Substitutions in an antibody Fv against a Pedobacter AraC family regulator

The starting design is an antibody Fv modelled against an AraC family transcriptional regulator from Pedobacter, possibly a single domain of it.

Target: MKSVWDHITALHDHVLSHLDDRLSLTDLAKKFNISASTMRKQFQKQYHISLYRFIQQNRMEKALLLLREGKLTIGEVGVAVGYFEPANFTNAFIKYYGLSPKHANEIRLPNSAQAS

Starting design: VH: QVQLQQSDAELVKPGASVKISCKASGYDFTIDRMHWVKQKPEQGLEWIGYIFPRYDITKYNEKFKGKATLTADKSSSTAYMQLNSLTSEDSAVYFCKMRSKNYWGQGTTLTVSS VL: DIVMTQSQKFMSTSLGNRVSVTCKASQNVHGELAWFQQKPGQSPKTLIYSADTLHSGVPDRFTGSGSGTDFTLTINNVQSEDLAEYFCQQDDDASLTFGGGTKLEIK

Modelled complex:
């Protein structure tokens, strides 16, 4: 039998490997057989960040790296991180970084990201 | 035990500048935004802006562009806010607030008096 | 900008009662809603974050509820030390915005 802790650990790993999916709260709660309220509260307790912020942060960090690689269009980067409407990606990126995706090269990468 | 320690109260003359500090301890302050907030007596709270040290990004409330300048020193885990061209309207308590842990600094009272 | 509205500026209650403070956001804030308490001459103290999660050291007679645009802070079994002003705050976007505050009085 899996504990609530084990379900939330699996949820965490699922999010990281499926950033290009829709990741709706309802579908995730159903997939991991827990209530949405329990999922949100336990994720916050276990990882010290809301599930919503965790998804947003990881999508935006991946997007920044993809944009700076220069191999994909802005629209393609959006799809790669789970945004299927380009305006939604652009708005989320501006919300997180304060700049539009076309200015991604102006955002200083953290030292750890430069080393990898 | 997260702590935000702000610099002492300031009494300054109109037209001067002041630099208020906010030293973070007990966590890595670079990982998310440090906000600055203004509160005048018996008034609401006004957001001034943030600095996001990880990415060296600042954002300002339009009202405070040109008034406030936000910087950070990562090596000392200290955020700074400089206020320029001070007037009596700048007399207030100023708080730093970290986003990631929802802790507030103790506040720094600025009095601008001629 | 996301506007946060607290429609009640003042509320009165008696010790031991239950009170609810409401807050409305101008758009969905995805549960990125905090409540904080402020007493005169003091810095704000966070009570609730992520809409319904108790901050460290806060008594569980404080509860948060709501989603989307409509949020409520409930204080059960009001104590004398709860005499304060209560603010909601969103941080869903790259800015902070605050409700106008609700002063709780004990009669």
């Amino acid at each position: 039998m899996k504990s609530v802790w084990d379900h939330i650990t699996a949820l965490h790993d699922h999010v990281l490997s499926h950033l290009d999916d829709r990741l709706s709260l309802t579908d995730l709660a159903k997939k991991f057989n827990i209530s949405a309220s329990t999922m949100r509260k336990q994720f916050q307790k276990q990882y010290h960040i809301s599930l919503y912020r965790f998804i947003q942060q990881n999508r935006m960090e991946k997007a920044l790296l993809l944009l700076r690689e220069g191999k994909l269009t802005i629209g393609e980067v959006g799809v790669a991180v789970g945004y299927f409407e380009p305006a939604n990606f652009t708005n989320a990126f501006i919300k997180y970084y304060g700049l539009s995706p076309k200015h991604a090269n102006e955002i200083r990468l953290p030292n750890s990201a430069q080393a990898s | 035990q997260v702590q935000l320690q702000q610099s002492d109260a300031e009494l300054v003359k109109p037209g001067a500048s002041v630099k208020i500090s906010c030293k973070a301890s007990g966590y890595d302050f670079t990982i998310d935004r440090m906000h600055w907030v203004k509160q005048k007596p018996e008034q609401g709270l006004e957001w001034i802006g943030y600095i996001f040290p990880r990415y060296d990004i600042t954002k300002y409330n339009e009202k405070f562009k040109g008034k406030a300048t936000l910087t950070a020193d990562k090596s000392s885990s200290t955020a700074y806010m400089q206020l320029n061209s001070l007037t009596s309207e700048d007399s207030a308590v100023y708080f730093c607030k970290m986003r990631s842990k929802n802790y507030w600094g103790q506040g720094t009272t600025l009095t601008v008096s001629s | 900008d996301i506007v946060m509205t607290q429609s009640q500026k003042f509320m009165s209650t008696s010790l031991g009662n239950r009170v609810s403070v409401t807050c409305k956001a101008s758009q969905n804030v995805h549960g990125e809603l905090a409540w904080f308490q402020q007493k005169p001459g003091q810095s704000p103290k966070t009570l609730i974050y992520s809409a319904d999660t108790l901050h460290s050291g806060v008594p569980d007679r404080f509860t948060g509820s709501g989603s989307g645009t409509d949020f409520t802070l409930t204080i059960n079994n009001v104590q004398s030390e709860d005499l304060a002003e209560y603010f909601c705050q969103q941080d869903d976007d790259a800015s902070l915005t605050f409700g106008g505050g609700t002063k709780l009085e004990i009669k």

Numbering is sequential along each chain; binder residues carry VH or VL, and unprefixed residues are the target's. CDR-H2 lies against Y96, Y97, L64, I107 and P110. VL meets R40, Q44, S50, Y52 and K95, and both chains approach R53. All structures and effects on binding are inferred by computation, not measured. Each candidate is made from, and compared with, the best design so far, called the template.

1. VH R99L + VL D91N changes two neighbours of R53: VH R99 rests against it, like charge to like charge, and VL D91 forms a salt bridge with it. Predicted affinity worsens sharply. No reliable pose emerges, so the cause is uncertain, though neutralising VL D91 may cost more than removing the repulsion gains.

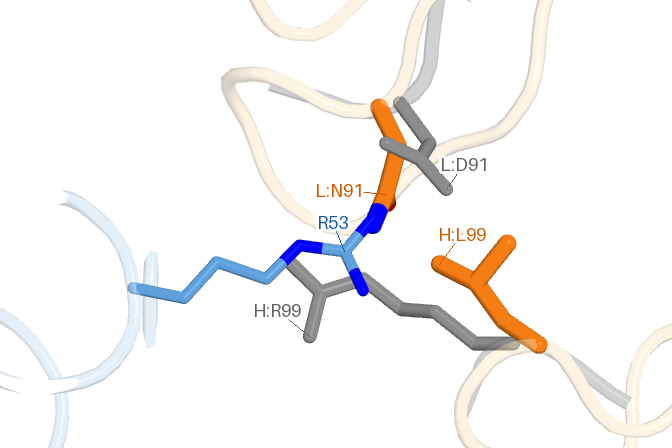
VH R99L + VL D91N overlaid on the template's pose near R53, with old side chains gray, new ones orange and target residues blue. Only one of the repeated predictions is pictured each time, with dashes for its possible hydrogen bonds; the description keeps to bonds found in a majority of the models.

2. VH R99T + VL T53N replaces the arginine beside R53 and a CDR-L2 threonine that grazes Q44. Predicted binding strength is higher, and this becomes the template. VH T99 makes no steady contact, VL N53 packs against Q44, and VL D91 gains a backbone hydrogen bond with R53, though VL D92 loses its salt bridge to K95. Less repulsion and better packing could both contribute.

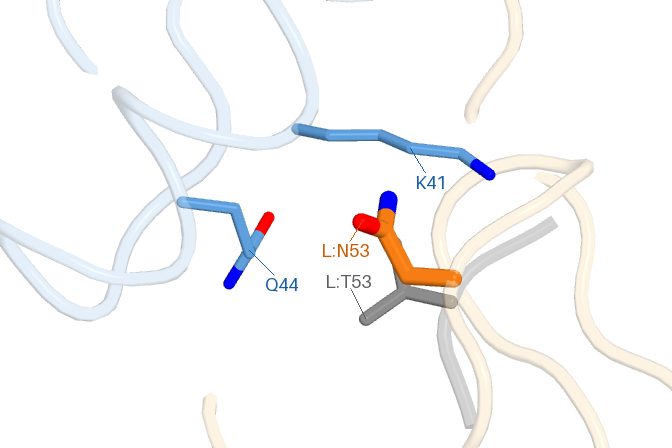
VL T53N beside target K41 and Q44.

3. VH R33G + R54H + Y55F changes three contacts. VH R33, in CDR-H1 near R53, hydrogen-bonds to the Y96 backbone; VH R54 pairs with E61 and touches P110; VH Y55 nestles among L64, Y97, I107 and P110. The candidate is predicted to be a much looser binder. It has no dependable pose, and the damage cannot be divided among the three.

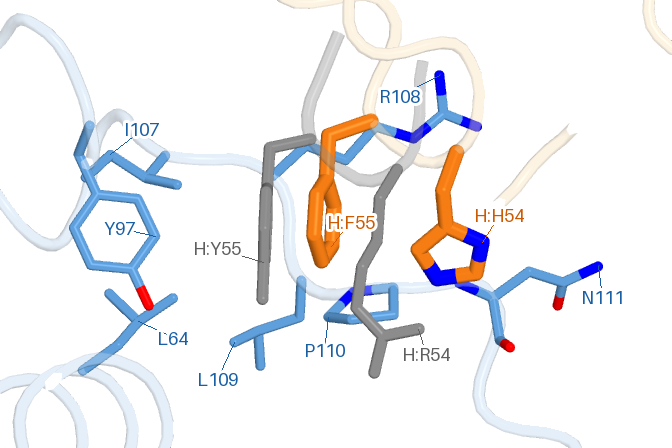
VH R54H + Y55F overlaid on the template's pose near target L64, Y97, I107 and P110.

4. VH Y55F + VL E32Y takes the hydroxyl off that tyrosine and replaces a CDR-L1 glutamate that hydrogen-bonds to S50, lies against Y52 and pairs with R53. In silico, affinity declines steeply. The pose is unresolved. Losing an acid beside R53 is a plausible cause, but VH Y55F has now appeared in two large declines.

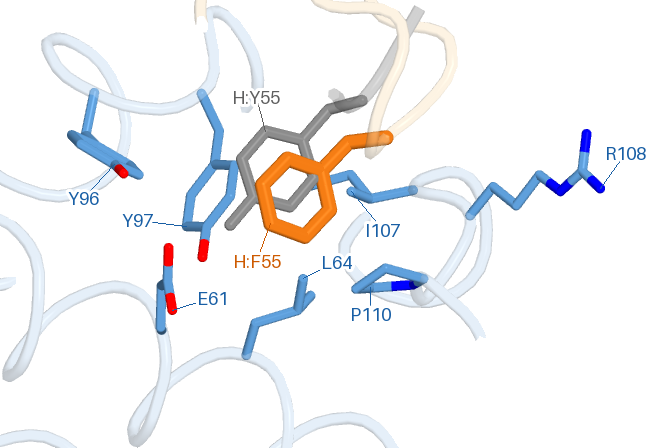
VH Y55F among target E61, L64, Y97, I107 and P110.

5. VL H30W + S50I replaces a CDR-L1 histidine against Y52 and a CDR-L2 serine hydrogen-bonded to Q44. The predicted outcome for binding is a decline. VL W30 still meets Y52, while VL I50 packs against Q44 and target S50 without the hydrogen bond. Greater hydrophobic bulk may suit this polar surface poorly, even though VL D92 regains its salt bridge.

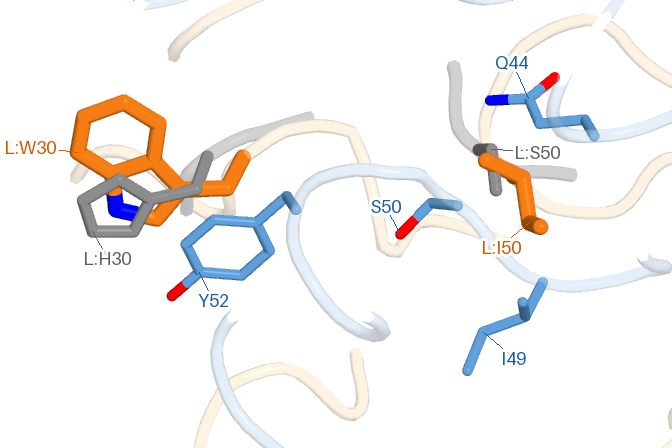
VL H30W + S50I near target Q44, S50 and Y52.

6. VH I57L + K101P alters a CDR-H2 contact with Y97 and a CDR-H3 lysine that brushes H48. Predicted affinity improves, and both substitutions enter the template. VH L57 keeps the Y97 contact, VH P101 has no steady partner, and VH D32 gains a salt bridge to R53. Removing a positive charge or stiffening the loop may encourage that pairing.

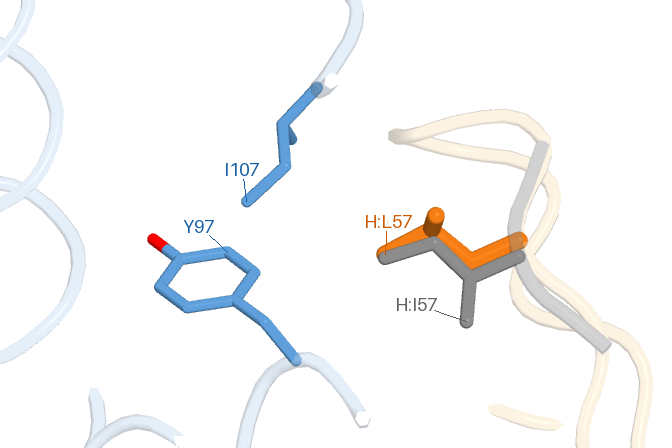
VH I57L beside target Y97 and I107.

7. VH R33V + VL D93S replaces the hydrogen-bond donor to the Y96 backbone and a CDR-L3 aspartate resting on K95. Predicted binding strength is far lower. VH V33 makes no lasting contact, and VL S93 only skims K95, which VL A94 now touches. Valine's side chain cannot supply the hydrogen bond, a likely cost alongside the lost acid.

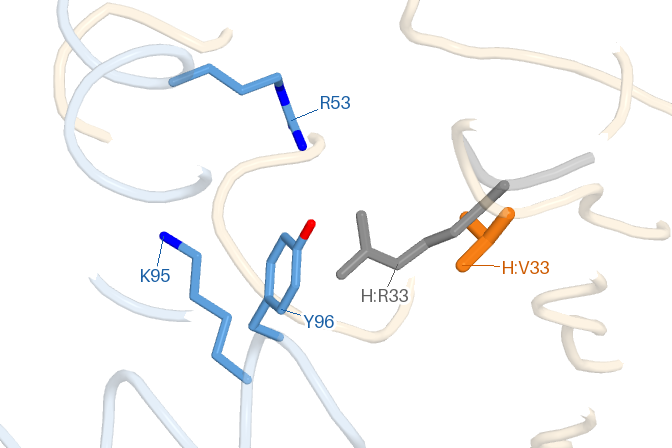
VH R33V near target R53, K95 and Y96.

8. VH R33Y + VL H30W + D52Y puts large aromatics in place of the donor to Y96, the histidine hydrogen-bonded to Y52, and a CDR-L2 aspartate that pairs with R40 and touches K41. This is expected to make a far looser binder. No convincing pose forms; crowding or the loss of any of these polar links could be responsible.

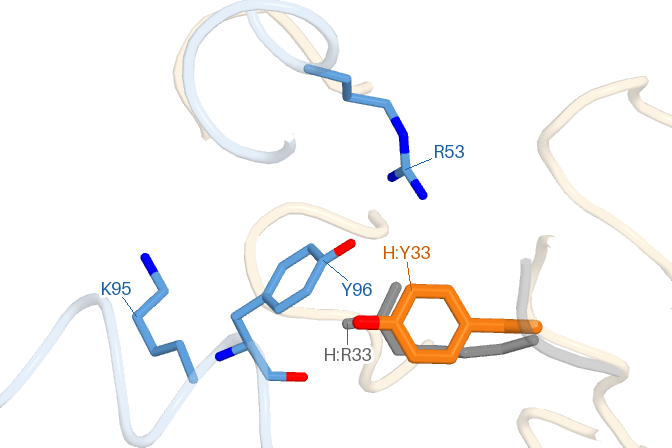
VH R33Y overlaid on the template's pose near target R53, K95 and Y96.

9. VL Y49L + N53D changes a framework tyrosine and a CDR-L2 asparagine, both against Q44. In silico, affinity declines. VL L49 has no consistent contact, and VL D53 shifts to K41, which VL D52 no longer touches. The new acid gains no salt bridge, so the lost packing on Q44 appears to go uncompensated.

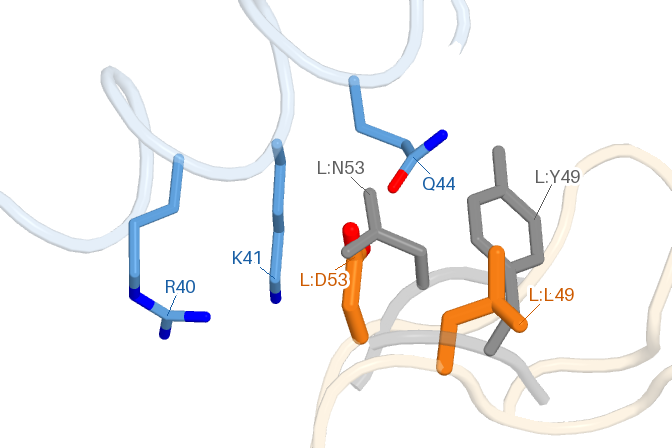
VL Y49L + N53D near target R40, K41 and Q44.

10. VH R54K + VL E32R + Y49M changes the partner of E61, the glutamate contacting S50, Y52 and R53, and the tyrosine on Q44. The predicted result is a large decline in binding. No pose is trustworthy. Reversing a charge beside R53 is the chemically obvious suspect, although it is not isolated.

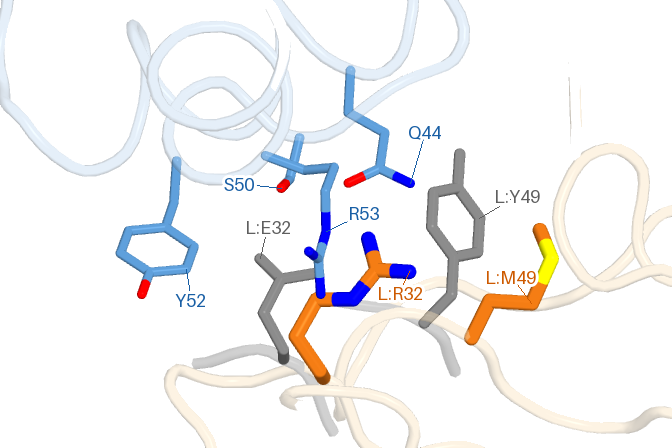
VL E32R + Y49M near target Q44, S50, Y52 and R53.

11. VH D56S + VL D93Q neutralises two aspartates, one in CDR-H2 paired with R108 and one against K95. Predicted affinity worsens greatly. Both new residues still touch those partners, and VH L57 reaches I107, but the R108 salt bridge is gone. These basic sites seem to want complementary charge as well as contact.

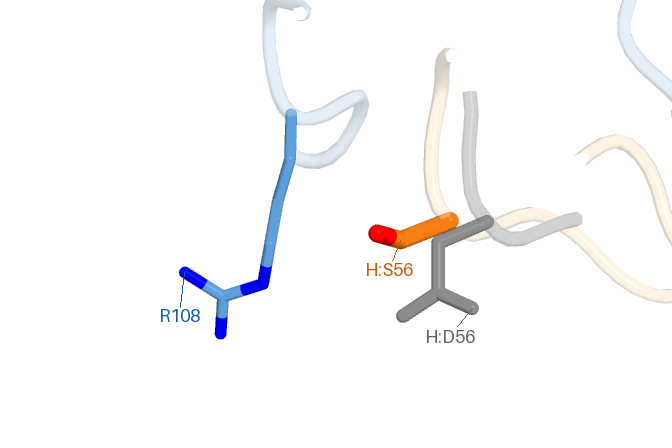
VH D56S beside target R108.

12. VH T99I + VL Y49I + A94N changes a threonine that grazes R53, the tyrosine on Q44 and a CDR-L3 alanine just reaching K95. Predicted binding strength is higher, making this the template. VL N94 hydrogen-bonds to R53 and the K95 backbone, while both isoleucines keep much the same contacts as their predecessors. The new bonds probably help, despite VL E32 losing its salt bridge and VL D52 its contact with K41.

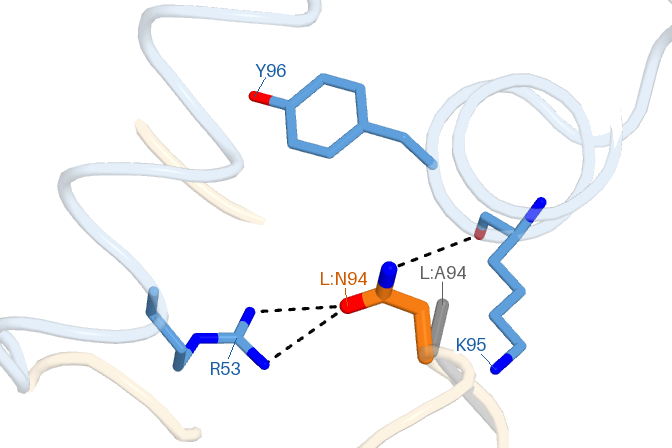
VL A94N near target R53, K95 and Y96.

13. VH R33K + VL D91E conserves both charges, at the donor to Y96 and the salt-bridge partner of R53. The pair is predicted to make a tighter binder and is carried forward. VH K33 keeps the Y96 bond without sitting close to R53, which may ease repulsion. VL E91 makes a backbone hydrogen bond with R53 but no salt bridge. VH Y55 gains a hydrogen bond to E61 and VH L57 reaches I107, while VL S50 loses its bond to Q44 and VL D93 its contact with K95.

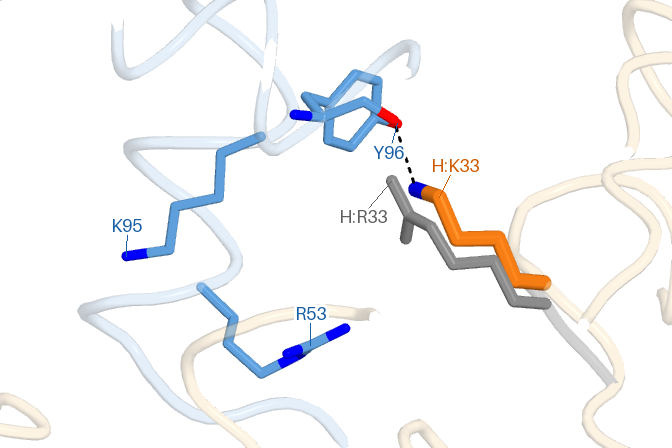
VH R33K near target R53, K95 and Y96.

14. VH F52V + VL N94R shrinks the CDR-H2 ring against Y96 and replaces the asparagine bonded to the K95 backbone. In silico, affinity falls steeply. There is no settled pose to inspect. Lost aromatic packing and an added positive charge near R53 and K95 are both reasonable explanations.

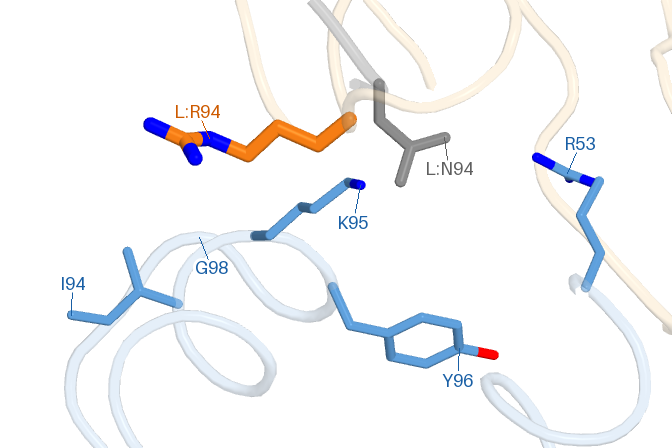
VL N94R near target R53, K95 and Y96.

15. VH L57Y + S100A replaces the leucine against Y97 and I107 and a CDR-H3 serine that touches I49 and hydrogen-bonds to R53. The computed outcome for binding is a decline. VH Y57 adds contact with L99, and both it and VH Y50 gain hydrogen bonds to the target backbone. However, VH A100 cannot bond to R53, VH Y55 loses its bond to E61, and VH K33 sits close to R53. Those costs may outweigh the gains.

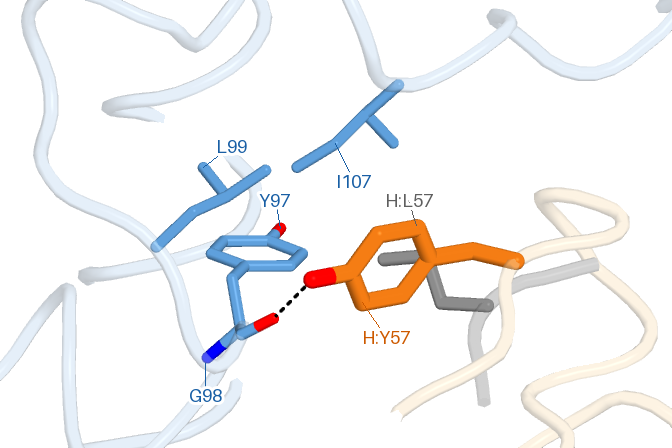
VH L57Y near target Y97, L99 and I107.

16. VH I99E + VL N53L changes residues now resting on R53 and K41, respectively. Predicted affinity worsens. VH E99 does form a salt bridge with R53, and VL L53 spreads across R40, K41 and Q44. The contacts do not fully explain the decline, though VH Y55 loses E61 and VH S100 loses I49.

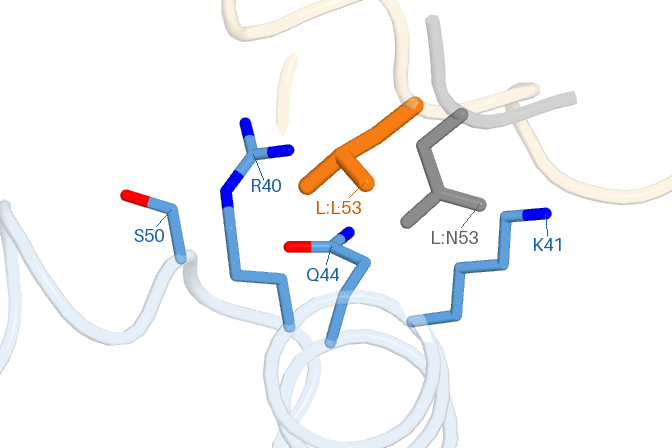
VL N53L near target R40, K41, Q44 and S50.

The best design is candidate 13, with a confidently modelled interface and predicted binding far stronger than at the start. It carries VH R33K + I57L + R99I + K101P and VL Y49I + T53N + D91E + A94N.

Final design: VH: QVQLQQSDAELVKPGASVKISCKASGYDFTIDKMHWVKQKPEQGLEWIGYIFPRYDLTKYNEKFKGKATLTADKSSSTAYMQLNSLTSEDSAVYFCKMISPNYWGQGTTLTVSS VL: DIVMTQSQKFMSTSLGNRVSVTCKASQNVHGELAWFQQKPGQSPKTLIISADNLHSGVPDRFTGSGSGTDFTLTINNVQSEDLAEYFCQQEDDNSLTFGGGTKLEIK

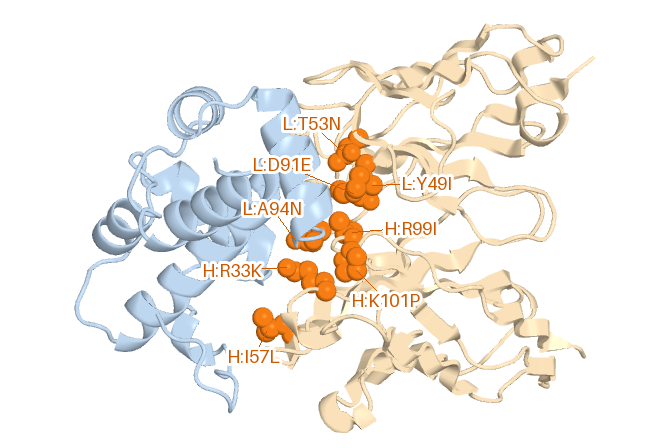
The final complex, with the target pale blue, the binder pale orange and side chains differing from the start as orange spheres.

Because every candidate combines substitutions, preferences at single positions remain inferences. Around R53, the predictions favor acids and hydrogen-bond partners: VH D32 and S100, and VL E32, E91 and N94. VH 99 does best uncharged, as isoleucine or threonine. VH 33 appears to need a long donor for the Y96 backbone, preferably lysine.

On the hydrophobic patch, the predictions favor VH F52 against Y96, VH L57 against Y97 and I107, and VH Y55 packing among L64, Y97, I107 and P110 while hydrogen-bonding to E61. Around the edges, they favor VH R54 opposite E61, VL H30 against Y52, VL I49 on Q44, VL N53 by K41, and aspartates at VH 56 and VL 52, 92 and 93, although VH D56 and VL D93 make no steady contact in the final model.

They disfavor added positive charge near R53 and K95, neutralising the existing acids, and bulky hydrophobic replacements for polar VL contacts. An extra contact, even a salt bridge, does not by itself bring better predicted binding.